The target is ribosomal-protein-serine acetyltransferase from Actinomycetes.

Target sequence: MAHLSLDALPPTLPTRIPGVSLRVLTSADSAEYRALLRANRAHLTRHGDFTDQVGASAEEIEEELAHPGEKERAYGIRLHGTLVGRVGIIAVAPPHYGLGYWLAQNATGHGRASAACAALVESASAVLGATDMFAGVTHGNDSSAALLRRLGFTPVAEFPTYTRFRLALTPPGRQGPRALRP

Starting binder sequence: MLENIRDFAREEYRDNPAQVEEILEAFEALSPEEQERLDRKIKRVLMRRGEAEAREILELIARGEVEKINFYGF

Structure prediction before any mutation:
């Protein structure tokens, strides 16, 4: 079955929280993005998931943002224009997609990661026809597991160091205007 | 430490112990720093992308082509 490229997703997406929006990361963002990673080293490396990204050189970050490949699309999470995190979608096996995110420590606690994830999931459903979203959570990362459960994800597989979660998506128009399915 | 590479190789190629040995021999020949980076990377790939892409990482290790791996994306 032929599926649209990730480039079909809008380069900017609003979220349900005023002042919080998503904008595709490009190499023009590399200095700001790297500064944010480095300012949040302890927070982002707590479970090991972002150790390599936090340690990357300016050149490595610029290269990653300039050439992200066709199977991944990453958005900066912007709070009143300031970069505060990243959310991304991975074309695992369309119409099945992966989801990943992180948020700067000082931007947590206000539902912003949840709003960012919801916006991208809704766009993936509406634009790409995504039927399943998957996300992995390192054991011990209870806040990420709780966020995924609030979005309707449920655990579907257990591995030695992480749990795989899945969200089944309904076609647009099958439920109320704001529903995200478990 | 380094359990993600070993666990995945053993499970994915459980019917071919010689292939598991080949992969792990190539992996163990790498520097400790490279081993740790690869172990973190394969976990992220399994969490975000799935087993097919994780297999590609094992194949790159076995071929000695680890420089082709992108450590900085999802």
């Amino acid at each position: 079955m032929a599926h649209l490229s990730l480039d079909a997703l809008p380069p900017t997406l609003p979220t349900r929280i005023p002042g919080v929006s998503l904008r595709v990361l490009t190499s023009a963002d590399s200095a700001e993005y790297r500064a944010l990673l480095r300012a949040n080293r302890a927070h982002l490396t707590r479970h090991g998931d972002f150790t390599d990204q936090v340690g990357a050189s300016a050149e490595e970050i610029e290269e990653e943002l300039a050439h992200p490949g066709e199977k991944e699309r990453a958005y900066g999470i912007r709070l009143h224009g300031t970069l505060v995190g990243r959310v991304g979608i991975i074309a695992v096996a369309p119409p099945h997609y992966g989801l990943g995110y992180w948020l700067a420590q000082n931007a947590t606690g206000h539902g912003r990661a949840s709003a960012a994830c919801a916006a991208l999931v809704e766009s993936a459903s509406a634009v790409l026809g995504a039927t399943d979203m998957f996300a992995g959570v390192t054991h011990g990362n209870d806040s990420s597991a709780a966020l995924l459960r609030r979005l309707g994800f449920t655990p579907v597989a257990e591995f030695p160091t992480y749990t795989r979660f899945r969200l089944a998506l309904t076609p647009p128009g099958r439920q109320g205007p704001r529903a995200l399915r478990p | 430490m380094l359990e993600n590479i070993r666990d995945f190789a053993r499970e994915e190629y459980r019917d071919n112990p010689a292939q598991v040995e080949e992969i792990l021999e190539a992996f163990e020949a790498l520097s400790p720093e490279e081993q740790e980076r690869l172990d973190r990377k394969i976990k992220r790939v399994l969490m975000r992308r799935g087993e097919a892409e994780a297999r590609e990482i094992l194949e790159l290790i076995a071929r000695g082509e680890v420089e082709k791996i992108n450590f900085y994306g999802f």

All structures here are modelled, and every effect on binding is calculated rather than measured.

The first design combines R40->K and L46->I in binder helix 3, and it is a far poorer predicted binder than the start. Originally, R40 lies against target T51 and forms a salt bridge with target D52, while the L46 backbone hydrogen-bonds to target R164. The variant cannot be placed reliably, so its contacts are unknown and neither mutation can be singled out. The start remains the incumbent.

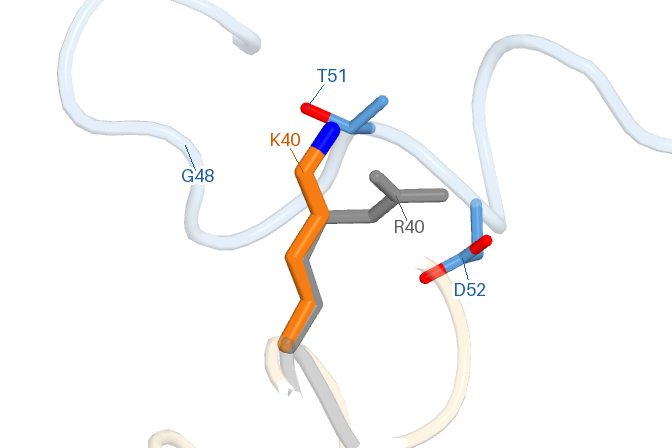
R40->K overlaid on the earlier pose, with the old side chain gray, the new one orange and target G48, T51 and D52 blue. The close-ups each come from a single predicted structure, whose polar contacts are dashed; the description keeps to bonds found in a majority of the models.

With M47->E in helix 3 and F71->Q in the binder's C-terminal loop, predicted binding is reduced. M47 makes a backbone-to-backbone hydrogen bond with target G136 and touches target V137 and Y162, whereas F71 only grazes target D52 and Q53. A charge may suit the methionine's site badly, but there is no dependable pose to check this against.

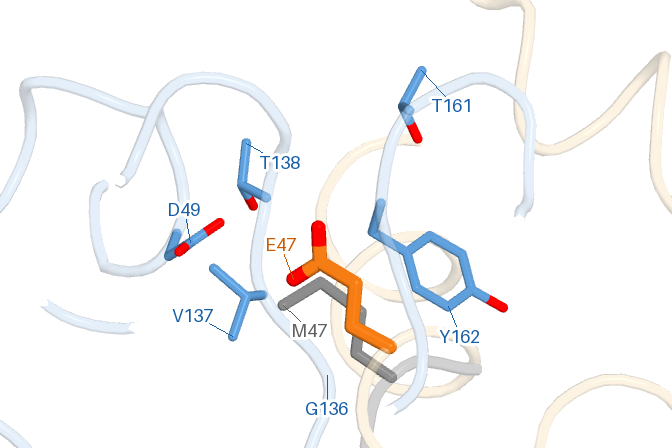
M47->E overlaid on the earlier pose, near target G136, V137 and Y162.

R44->N, in helix 3, is predicted to stabilize the complex. The arginine's salt bridge with target D52 gives way to contact with target D49 and a hydrogen bond to its backbone, and binder R48 gains a salt bridge with the same aspartate. A short amide appears to fit this target loop better than a long cation. This design becomes the incumbent.

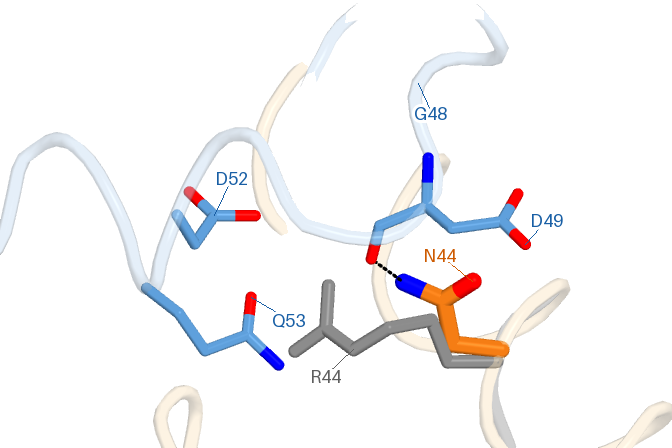
R44->N beside target G48, D49, D52 and Q53.

The loop mutation F71->D gives a poorer predicted binder. In the incumbent, F71 rests against target D52, but the aspartate finds no lasting contact. Salt bridges from binder R37 to target D52 and from binder R48 to target D49 also disappear. Repulsion from this acidic stretch of the target is a plausible cause.

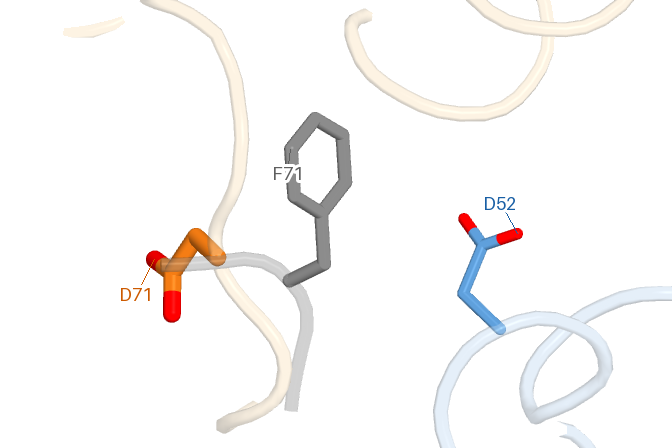
F71->D beside target D52.

Pairing R48->Y in helix 3 with F74->Q at the C-terminus leaves predicted binding essentially unchanged. F74 sits among target residues including F50, R86, I90 and W102, and glutamine merely skims that pocket. Y48 gives up the arginine's salt bridge with target D49 but reaches target L99 and G100, while binder helix 1 picks up contacts at target P160 and T161. Gains may offset losses, and neither mutation is kept.

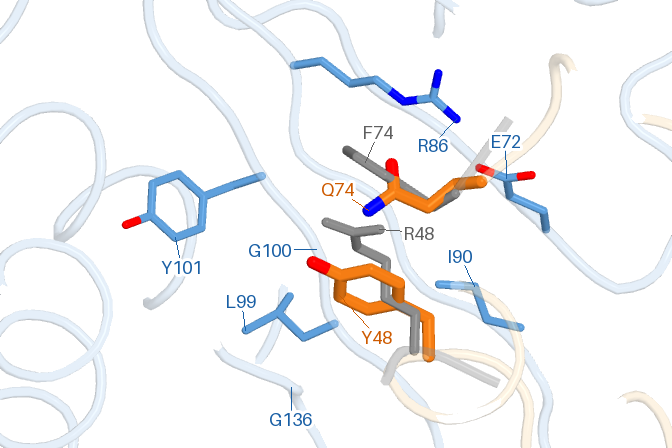
F74->Q and R48->Y among target E72, R86, I90, L99 and G100.

When M47->V is combined with Y72->F in the binder's loop, the modelled interface deteriorates. V47 keeps the backbone bond to target G136 but no longer reaches target V137. F72 retains the tyrosine's packing and, having no hydroxyl, loses the hydrogen bond to target E60. Valine's shorter reach and lower helix preference may matter, although the two effects cannot be separated.

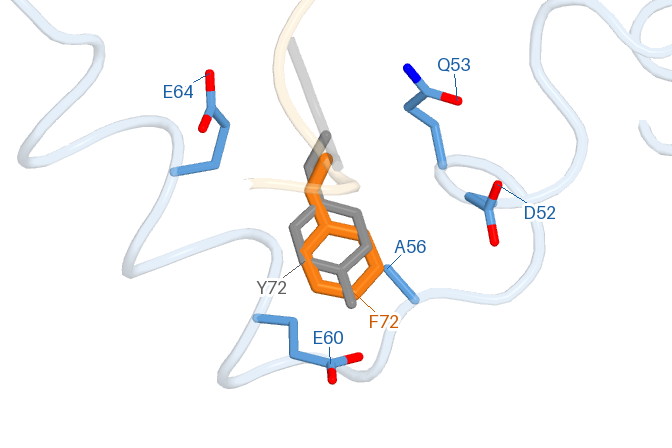
Y72->F near target D52, A56, E60 and E64.

K43->E reverses a charge in helix 3, and predicted binding is sharply reduced. K43 hydrogen-bonds to target T138 and lies along target T161 and Y162. The variant has no trustworthy placement. Since the lysine pairs with target D49 in the starting model, a glutamate here probably meets repulsion as well as disturbing those contacts.

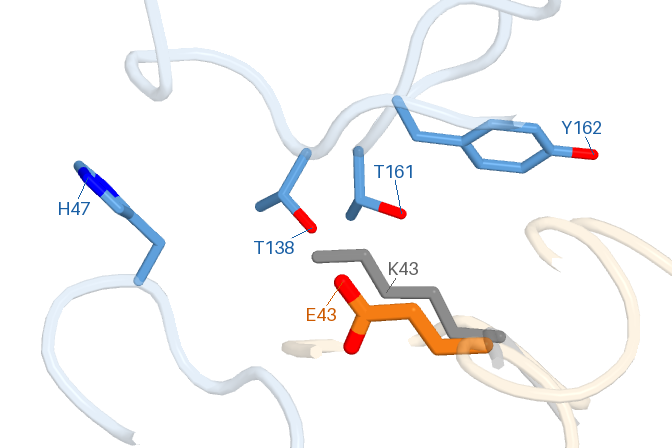
K43->E with target H47, T138, T161 and Y162.

E51->Y, in helix 4, is predicted to destabilize the complex. The glutamate forms a salt bridge with target R164, whereas tyrosine only brushes that arginine and target F159. The ring seems to offer too little in exchange for the charge pair.

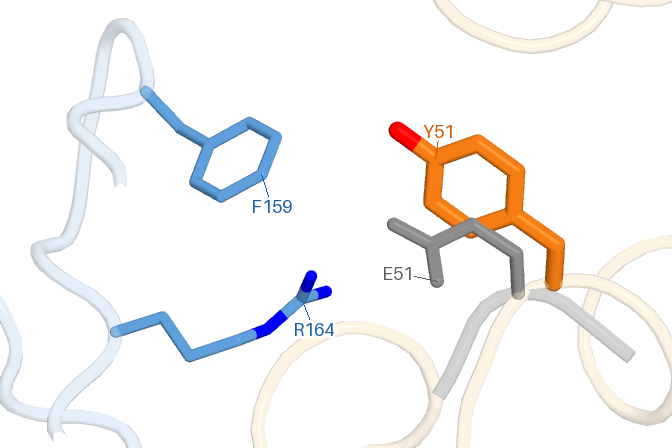
E51->Y beside target F159 and R164.

With binder Y72->E, predicted binding stays about level. The glutamate still touches target A56 and E60, but it loses the hydrogen bond to E60 and brings a like charge close to it. Helix 1 meanwhile gains contacts with target P160 and T161, which may compensate. The aromatic ring looks dispensable, though the incumbent stands.

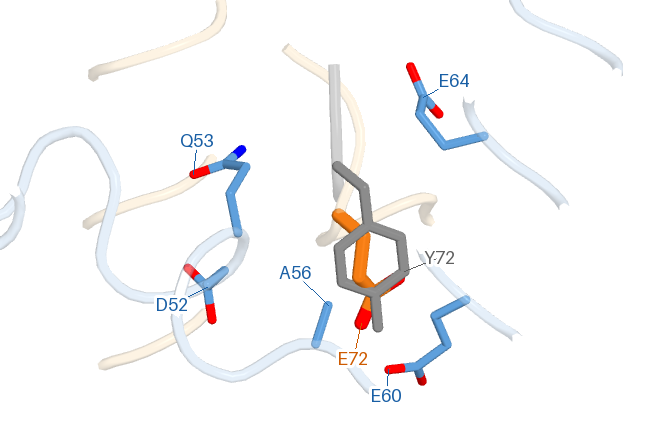
Binder Y72->E near target A56, E60 and E64.

The design carrying F74->I is a poorer predicted binder. Isoleucine preserves the backbone hydrogen bond to target E72, but the phenylalanine's broad packing shrinks to target R86 alone. An underfilled pocket is the likely cost. Glutamine here is tolerated alongside R48->Y, perhaps because that tyrosine occupies part of the same site near target G100.

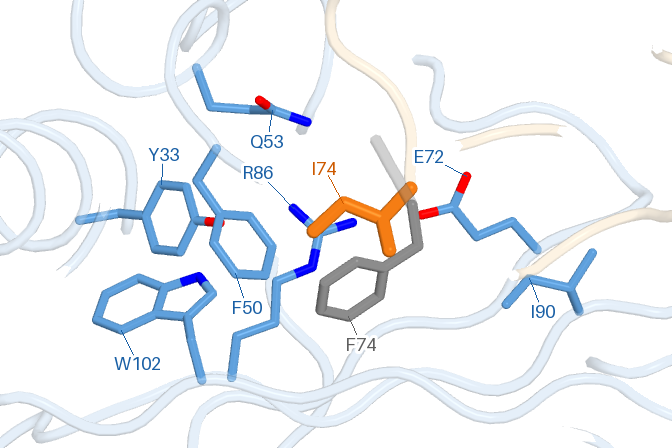
F74->I among target F50, E72, R86, I90 and W102.

With L46->I on its own, the modelled interface deteriorates severely. Contact with target Y162 survives, but the backbone hydrogen bonds from binder position 46 to target R164 and from binder M47 to target G136 are lost. Isoleucine branches next to the backbone, which may distort how this end of helix 3 sits against the target's strands.

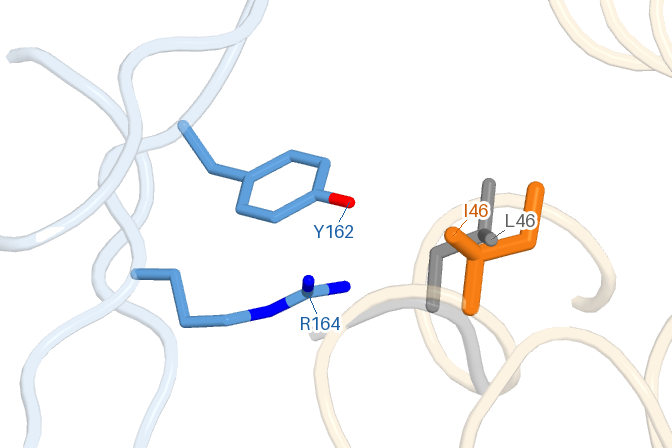
L46->I beside target Y162 and R164.

R40->H yields a much poorer predicted binder. The incumbent's arginine touches target T51 and pairs with target D52, and the variant's position on the target is uncertain. Histidine is shorter and mostly neutral, so it probably cannot sustain that salt bridge. Lysine fares badly too, but only in company with L46->I, which is very costly alone.

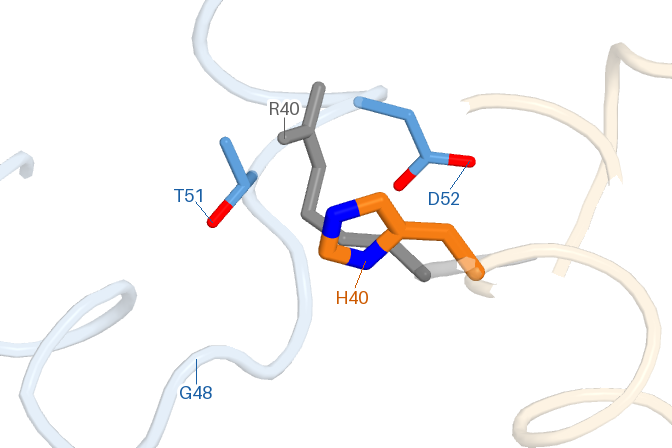
R40->H near target G48, T51 and D52.

Predicted binding is improved by Y72->V. Valine keeps contact with target A56, E60 and E64, and its backbone hydrogen-bonds to target Q53, while binder N70 gains a hydrogen bond to target E64. The tyrosine's bond to target E60 goes, as do binder R48's salt bridge and binder F74's backbone bond. A compact, uncharged side chain may let the loop settle more favorably against the target's helices. This is the new incumbent, carrying N44 and V72.

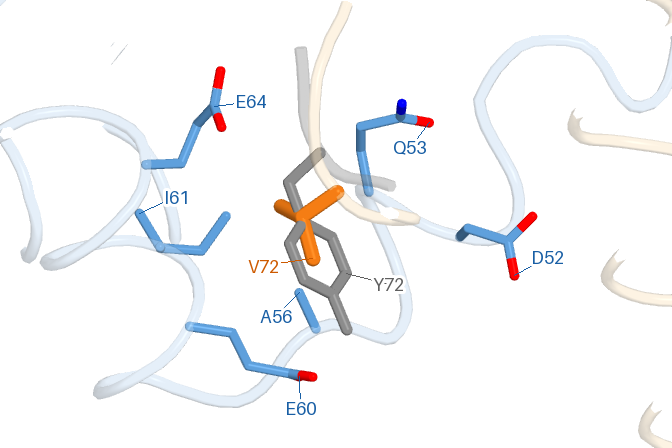
Y72->V with target Q53, A56, E60 and E64.

L46->Q in helix 3 comes together with G73->S in the loop, and the modelled interface improves. The incumbent's leucine contacts only target Y162. Glutamine adds a hydrogen bond to that tyrosine, reaches target F159 and restores the backbone bond to target R164. S73 simply keeps the glycine's backbone bond to target Q53. The contacts point toward Q46, but neither mutation is tested alone. The bond from binder M47 to target G136 is lost here too, so its loss cannot by itself explain the isoleucine result. Both mutations join the incumbent.

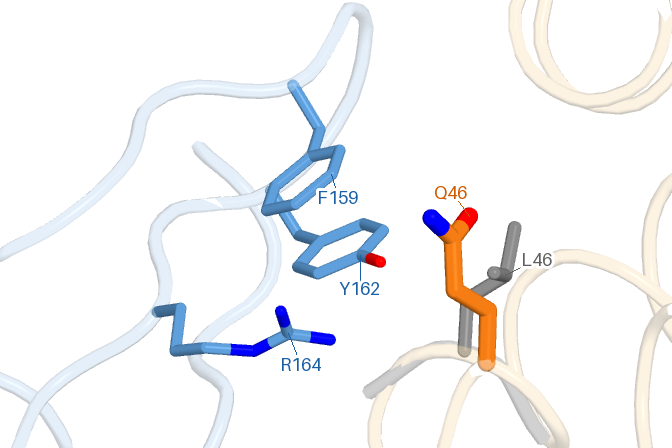
L46->Q beside target F159, Y162 and R164.

E53->F, in helix 4, reduces predicted binding. The ring settles against target K71, which the glutamate hardly reaches. Elsewhere, binder N44 and R48 lose their hydrogen bonds to the backbone of target D49, and binder R40 leaves target G48. The local gain may come at the expense of how helix 3 is seated.

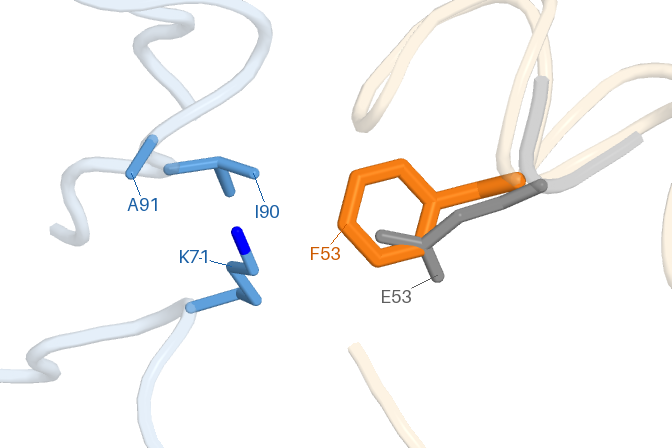
E53->F near target K71, I90 and A91.

E51->Y, applied to the current incumbent, is predicted to destabilize the complex greatly. Tyrosine now lies against target F159, but the salt bridge with target R164 is gone and binder Q46 loses its own contact with F159. Competition for that surface could explain why the penalty is larger in this background.

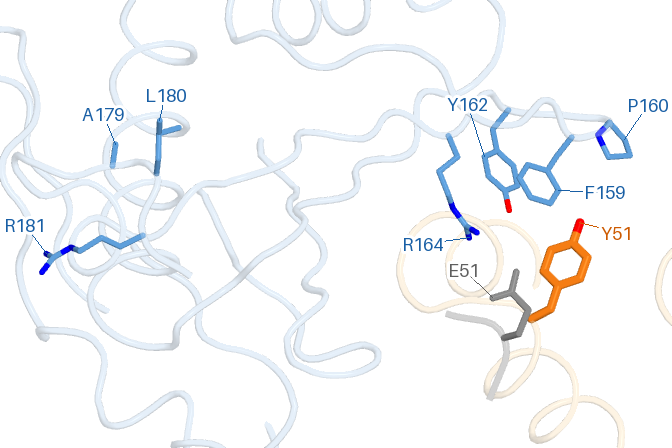
E51->Y with target F159, P160, Y162 and R164.

The N44->M design is a poorer predicted binder. Methionine still touches target D49, but its side chain cannot donate a hydrogen bond to that residue's backbone. Binder K43 also loses its salt bridge with D49. Together with the arginine comparison, this suggests that the site prefers a short polar group.

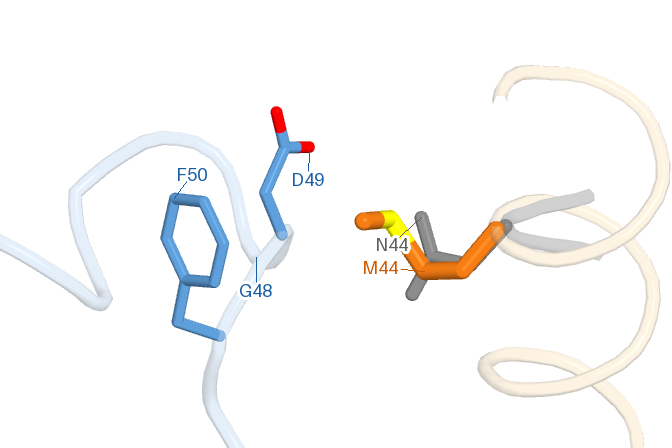
N44->M beside target G48, D49 and F50.

With E12->Q in helix 1, the modelled interface deteriorates. Neither side chain makes persistent contact with the target. Binder Q46 loses its backbone bond to target R164, but the contacts do not explain how this follows from the mutation.

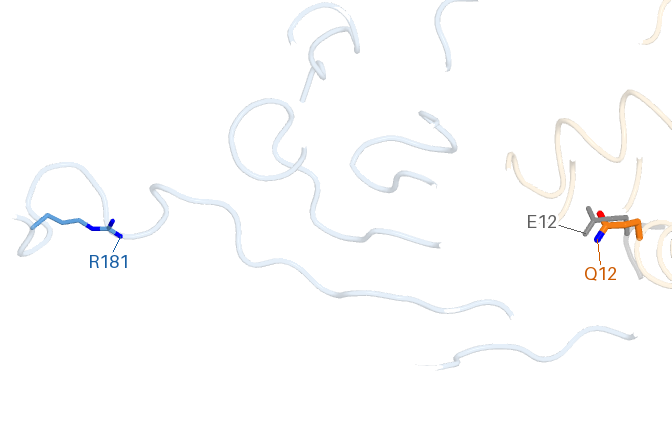
E12->Q with target R181.

The best design overall carries R44->N, L46->Q, Y72->V and G73->S. It is a far better predicted binder than the start, and its interface is modelled with confidence.

Final binder sequence: MLENIRDFAREEYRDNPAQVEEILEAFEALSPEEQERLDRKIKNVQMRRGEAEAREILELIARGEVEKINFVSF

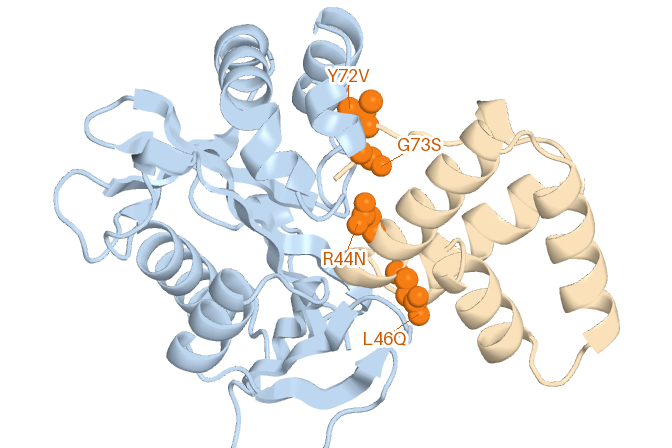
The final complex, with the target pale blue, the binder pale orange and the side chains that differ from the start as orange spheres.

The predictions favor a binder whose helix 3 presents positive and hydrogen-bonding groups to the acidic stretch around target D49 and D52. Binder R37 and R40 pair with D52, binder K43 links D49 with target T138, and the short amide of binder N44 meets the D49 backbone. Against the target's strands, they favor glutamine at binder position 46 (tested only with S73), methionine at 47 and an acid at 51 facing target R164. Binder R49 pairs with target E72 but is never varied. In the binder's loop, the preferred side chains are phenylalanine at 71, a compact hydrophobe at 72 and a pocket-filling aromatic at 74.

The same predictions argue against acids at binder positions 43 and 71, histidine at 40, long side chains at 44, isoleucine at 46 or 74, and aromatics at 51 or 53. They also prefer E12 to glutamine, for no clear reason. Added packing tends not to pay when it displaces the surrounding hydrogen bonds and charge pairs.